The target is a carrier domain from the Bacillus subtilis polyketide synthase PksJ: RVREEIQKHLLTCLTEELHVSHDWVEPNANIQSLGVNSIKMMKLIRSIEKNYHIKLTAREIHQYPTIERLASYLSEHE

The starting design is an 85-residue minibinder: SLREVLREFEDELIDRLEKAKNPEEILKVFKETFEEMLKKIKDFSEEEKEEIREEFLYLFAFAFDDEEVRKEKIEELLAFMKERQ

Here is the predicted structure of the unmutated complex.
Amino acid sequence: RVREEIQKHLLTCLTEELHVSHDWVEPNANIQSLGVNSIKMMKLIRSIEKNYHIKLTAREIHQYPTIERLASYLSEHE
Amino acid sequence: SLREVLREFEDELIDRLEKAKNPEEILKVFKETFEEMLKKIKDFSEEEKEEIREEFLYLFAFAFDDEEVRKEKIEELLAFMKERQ
């Protein structure tokens, strides 16, 4: 999948979980600083695995902690 | 499998964390869930057990906004996990 499409989809998931508009969420912002807690993190991981058929862990989110970096990771491992 | 066990224990975490209202309750949820998980993974390799412990700690770290609270609670959970090795 194109990295830009994955990035847009991640923003949509975050706004659904965080209740923030797309206009306020920057791709280079740290995901945890956006208010993603353990519950929201586990739900985000599940959504990603379901939609992209890949395996994802909280360790990987820690290593790629921005929407931009996470989308790049997912595009390379789909 | 390792991943299937991780996902089952994470489901339990989600259900219980929705009810937790403070850092001590969050820590309690993680401690209790970890003990239940240890029973299910008793026959796993030490490498697999370490992977599970690391994932558990990464998830736990996301539970806290305040850096000082996060550091304090991580130290408490690590001590608990060490007693259970």

The site is mostly helical. One target helix presents Ser38, the hydrophobic Ile39, Met41 and Met42, and the charged Lys43, Arg46 and Glu49, with Gln32 and the stretch from Lys55 to His62 alongside. The binder covers this surface with its first and third helices. All structures and binding effects described here are computed, and none is measured. Each mutant is compared with the parent sequence, meaning the best design up to that point.

The first replacement, E10D, shortens a glutamate in the binder's first helix that rests against target Met42. Predicted binding shows a loss relative to the parent sequence. The mutant cannot be placed reliably on the target, so its contacts are unknown. Since aspartate keeps the charge, the likely problem is its shorter reach.

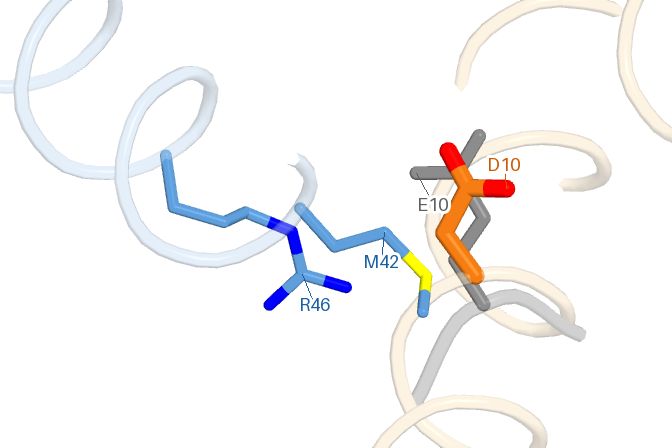
E10D laid onto the parent's pose, with the old side chain gray, the new one orange, and target Met42 and Arg46 blue. These views use one predicted model apiece and draw its polar contacts as dashes; the text counts only contacts that most of the models share.

A63I enlarges an alanine in the binder's third helix whose backbone hydrogen-bonds to target Ser38. With this replacement, the complex is expected to be less stable. No dependable pose emerges, but where the backbone comes this close to the target, there may be little room for a bulky, branched side chain.

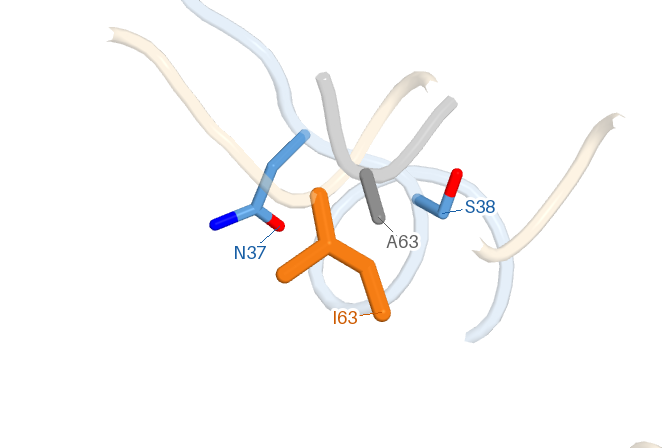
A63I with target Asn37 and Ser38.

E54Y puts an aromatic ring in place of a third-helix glutamate that forms a salt bridge with target Arg59. The model reports impaired binding and leaves the binder's placement uncertain. Tyrosine cannot supply a negative charge opposite the arginine, though a poor fit of the ring could equally be responsible.

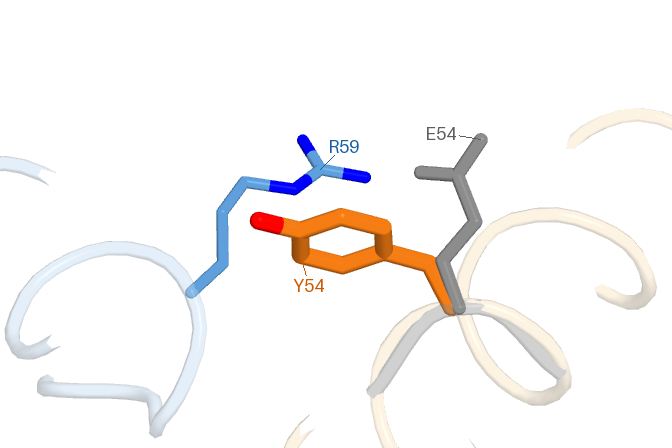
E54Y laid onto the parent's pose beside target Arg59.

L17S replaces a first-helix leucine that lies against target Ile39. Once serine is introduced, the design is predicted to bind more weakly. There is no trustworthy complex to inspect, but a small polar side chain would presumably cover the hydrophobic isoleucine less well than leucine does.

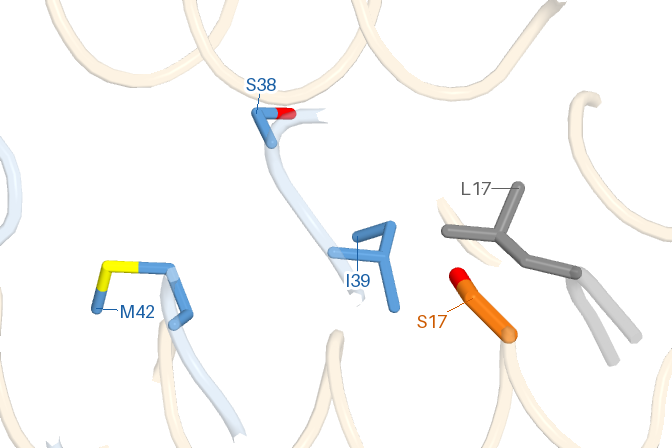
L17S with target Ser38, Ile39 and Met42.

L59I changes the branching of a third-helix leucine that contacts target Met42 and Ala58 and hydrogen-bonds to Ser38 through its backbone. Predicted affinity improves, and this mutant becomes the parent sequence. Binder Ile59 keeps the backbone bond and now sits against both Met41 and Met42. Nearby, binder Phe62 gains packing with target Val36 and Ile61, and binder Tyr58 gains a backbone hydrogen bond to target His62. Leucine and isoleucine are the same size, so the benefit probably comes from shape, which may let this part of the helix settle more closely.

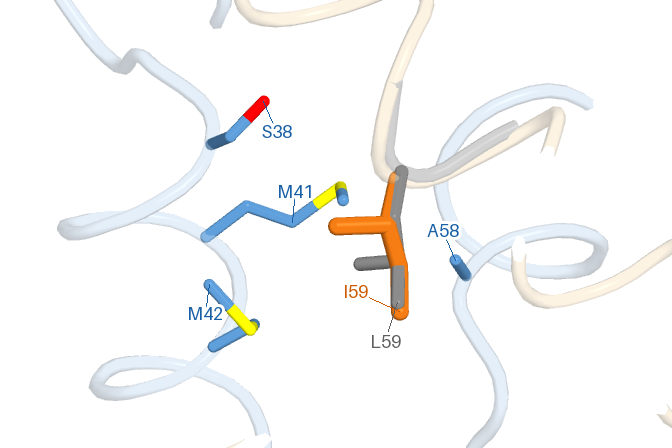
L59I with target Ser38, Met41, Met42 and Ala58.

E10Q removes the charge from binder Glu10, which in the new parent sequence both touches target Met42 and forms a salt bridge with Arg46. The computed verdict is roughly neutral for binding, and the replacement is not kept. Gln10 still contacts Met42 but loses the salt bridge. Binder Ala61 gains a backbone hydrogen bond to target Gln32, while binder Ile14 loses contact with target Ile39. Together with the aspartate result, this suggests that length matters more than charge at position 10.

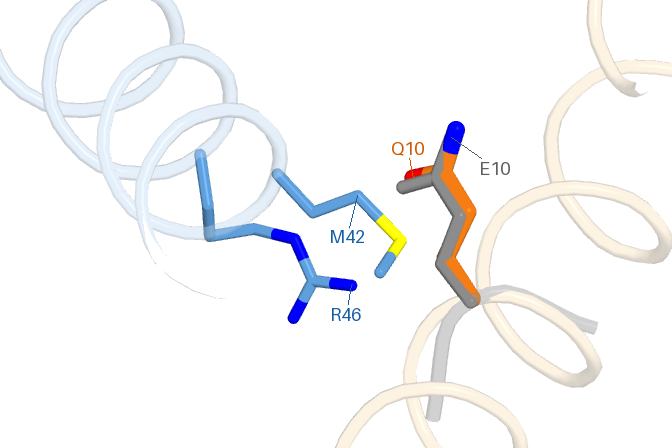
E10Q with target Met42 and Arg46.

E10L offers the same target residues, Met42 and Arg46, a purely hydrophobic side chain. The result is a large predicted loss in binding relative to the parent sequence, with no convincing bound arrangement. Lost charge alone is an unlikely explanation, because glutamine is tolerated. The position seems to suit a slender side chain that can lie along the methionine and end in a polar group near the arginine.

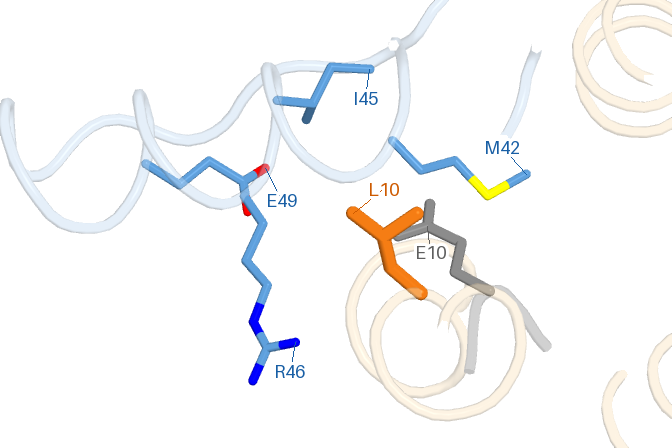
E10L with target Met42, Ile45, Arg46 and Glu49.

F62V shrinks the third-helix phenylalanine that nestles among target Gln32, Val36, Asn37, Ser38, Met41, Ile61 and His62. If the binder takes valine here, the complex is expected to be far less stable. The model cannot settle on a pose, but valine is probably too short to span the surface that the ring covers.

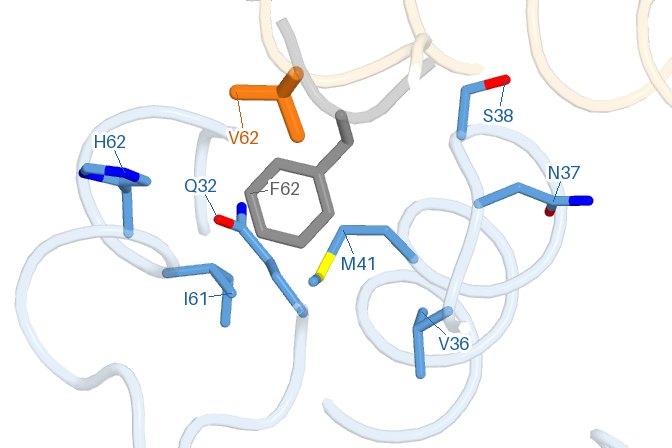
F62V with target Gln32, Val36, Asn37, Ser38, Met41, Ile61 and His62.

R7Y and F62Y come together in one mutant. Binder Arg7, in the first helix, forms a salt bridge with target Glu49 and lies against the like-charged Arg46, to which it also makes a backbone hydrogen bond. Binder Phe62 occupies the pocket just described. The model reports greatly impaired binding. Tyr7 contacts target Arg46, Glu49, Lys55 and Leu56 and hydrogen-bonds to Glu49, whereas Tyr62 retains only Ser38. Binder Arg3 trades target Glu49 for Glu60, and binder Leu13 leaves target Met42. The pocket may accommodate the added hydroxyl poorly, shifting the whole binder, but the effects of the two replacements cannot be separated.

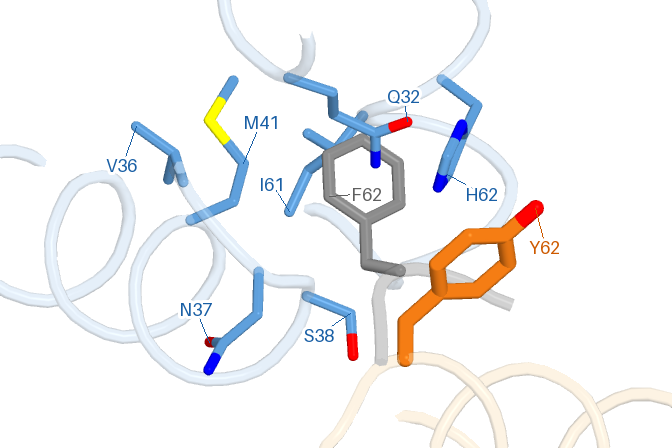
F62Y with target Gln32, Val36, Asn37, Ser38, Met41, Ile61 and His62.

F62E puts a carboxylate where the binder's ring meets target Val36, Met41, Ile61 and their polar neighbours. With glutamate in place, the design becomes a much weaker binder in the prediction, and its position on the target is unresolved. Removing the ring and burying a charge in a partly hydrophobic pocket would both be costly. All the mutants at this position are consistent with a preference for a large, flat, nonpolar side chain.

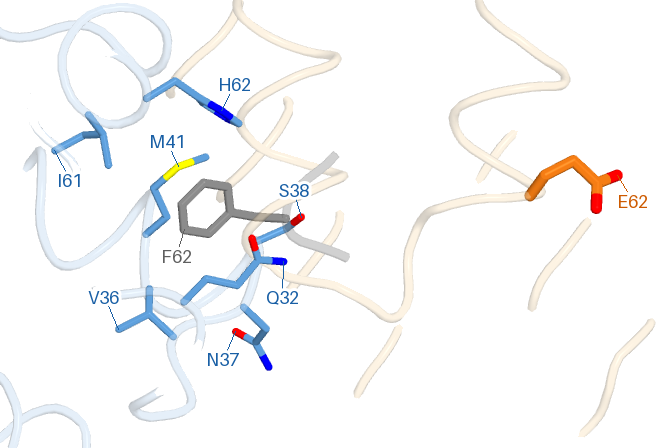
F62E laid onto the parent's pose among target Gln32, Val36, Asn37, Ser38, Met41, Ile61 and His62.

R3M replaces an arginine near the binder's N-terminus that forms a salt bridge with target Glu49, leans on Lys55 and hydrogen-bonds to the backbone of Leu56. Predicted affinity is about maintained, and the parent sequence stays. Met3 only grazes target Thr57. Binder Arg7, however, leaves target Arg46 and takes over the bond to the Leu56 backbone. That compensation may explain why a well-connected residue can go at so little cost.

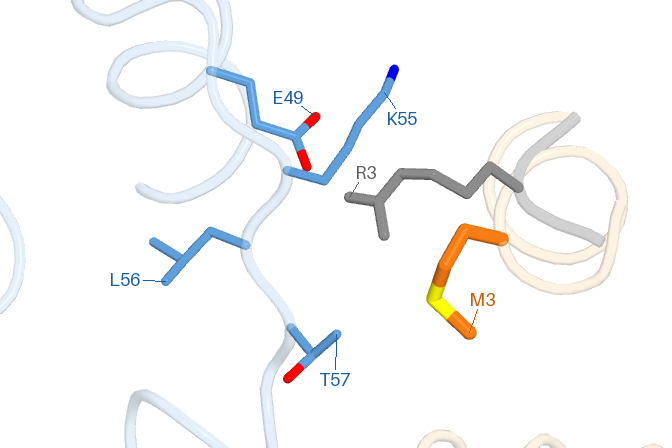
R3M with target Glu49, Lys55, Leu56 and Thr57.

D11S removes a first-helix aspartate that forms a salt bridge with target Arg46. The change is computed to be strongly destabilizing for binding. No reliable pose is available, but loss of the charge pair is the natural inference. Both Glu10 and Asp11 of the binder pair with this arginine, and the contrast with E10Q suggests that Asp11 is the more important partner.

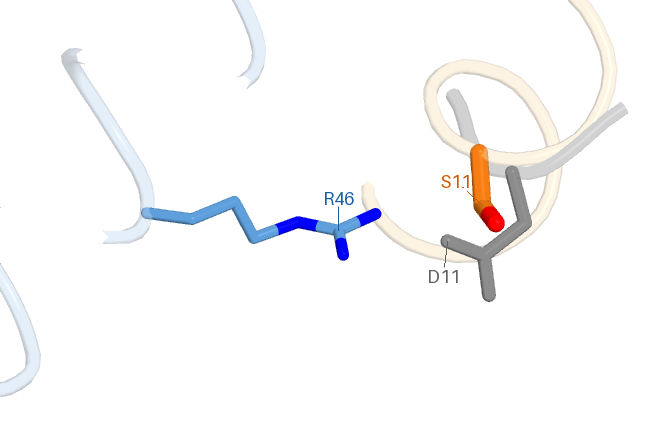
D11S laid onto the parent's pose beside target Arg46.

R7W and A63S alter both contact helices, at the binder arginine that meets target Arg46 and Glu49 and at the alanine whose backbone bonds to target Ser38. Predicted binding comes out about level with the parent sequence, and neither replacement is carried forward. Trp7 keeps the backbone hydrogen bond to Arg46 but has no salt bridge, and binder Arg3 stops packing against target Lys55. Ser63 keeps its backbone bond to Ser38 and adds one through its side chain. Each replacement could be harmless, or a gain at one could offset a loss at the other.

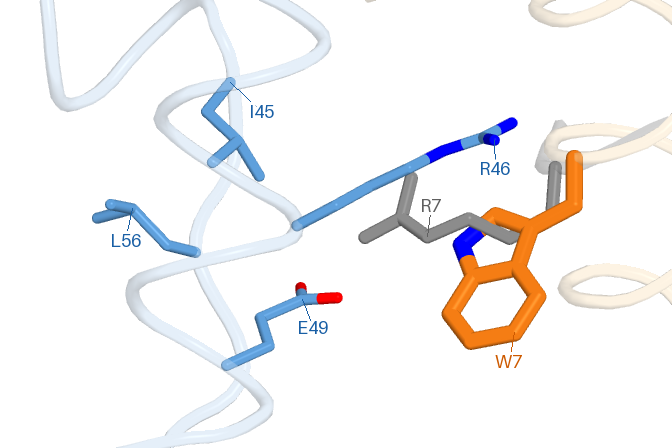
R7W with target Ile45, Arg46, Glu49 and Leu56.

E18K reverses the charge of a first-helix glutamate that, in the parent sequence, only brushes target Ile39 and Lys43. With lysine here, the complex is expected to be more stable, and E18K joins L59I in the parent sequence. Lys18 makes just a glancing contact with Ile39, while elsewhere binder Arg70 gains a hydrogen bond to target Gln32. The local contacts do not explain the improvement, and an indirect effect on the binder's charge balance or positioning is only a possibility.

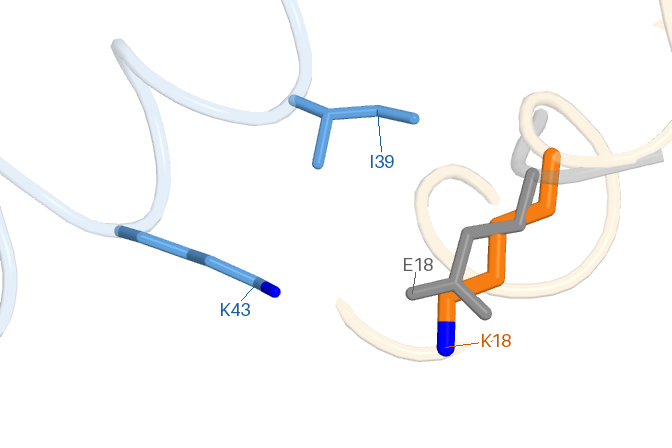
E18K with target Ile39 and Lys43.

E10Y is paired with F64L. Binder Glu10 contacts target Met42 and Arg46, and binder Phe64, in the loop after the third helix, makes a backbone hydrogen bond to target Gln32. The model points to severely impaired binding. Tyr10 lies against target Met42 and Ile45 without the salt bridge, and Leu64 has no lasting contact with the target. Binder Tyr58 and Phe62 lose their backbone bonds to target His62 and Gln32, respectively, although Phe62 gains one to Ser38. A poorly suited ring would fit the other results at position 10, but the loop replacement may contribute just as much.

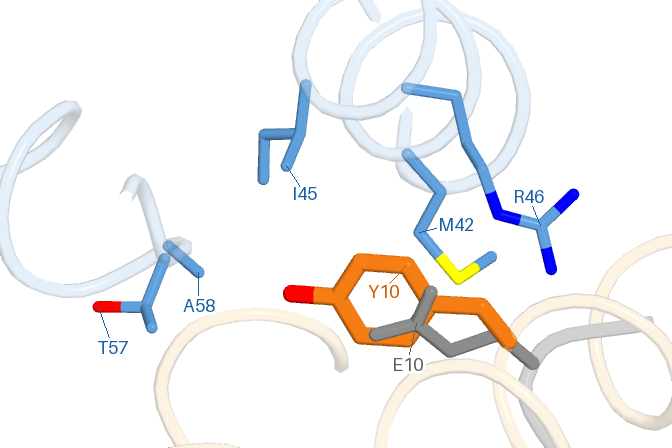
E10Y with target Met42, Ile45, Arg46, Thr57 and Ala58.

D65N and L78A neutralize a binder loop aspartate that lightly touches target Gln32 and shorten a fourth-helix leucine with no persistent target contact. Once both are introduced, the design is predicted to bind more tightly, and both are kept. Asn65 still only skims Gln32, and Ala78 remains off the interface. The salt bridge from binder Glu54 to target Arg59 and the hydrogen bond from binder Arg70 to target Gln32 both disappear, so neither seems essential. The contacts offer no explanation for the gain, and neither replacement can be credited alone.

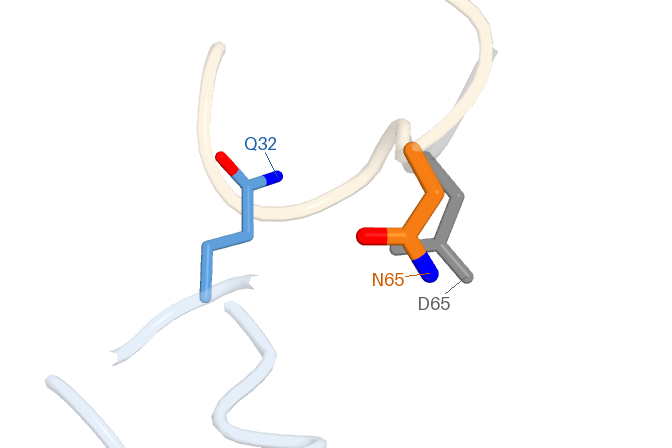
D65N with target Gln32.

The best design overall carries L59I, E18K, D65N and L78A. It is predicted to bind far better than the starting design, and its interface is modelled with confidence.

Its sequence is: SLREVLREFEDELIDRLKKAKNPEEILKVFKETFEEMLKKIKDFSEEEKEEIREEFLYIFAFAFNDEEVRKEKIEELAAFMKERQ

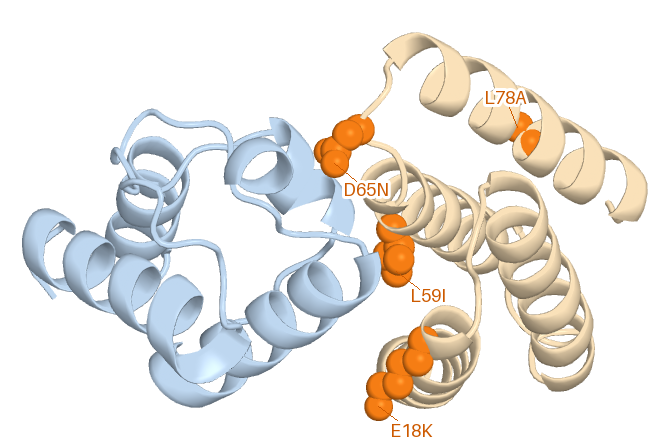
The final complex, with the target pale blue, the binder pale orange, and side chains that differ from the start as orange spheres.

For this target, the predictions favor a hydrophobic center with polar partners around it. On the binder's third helix, that means phenylalanine at 62 for the pocket around target Val36, Met41 and Ile61, isoleucine at 59 against the two methionines, and a small residue at 63 beside Ser38. Binder Glu55 and Tyr58 hold the target's Thr57 to His62 stretch, though neither is varied here. On the first helix, binder Leu13, Ile14 and Leu17 cover target Met42 and Ile39, position 10 suits glutamate or glutamine, and Asp11 supplies the negative charge for target Arg46.

The binder's edges look more flexible: position 3 accepts methionine, and position 18 favors lysine over glutamate for unclear reasons. The predictions argue against shrinking or charging binder Phe62, putting serine at 11 or 17, crowding 63, placing tyrosine at 54, or giving position 10 a shorter or purely hydrophobic side chain.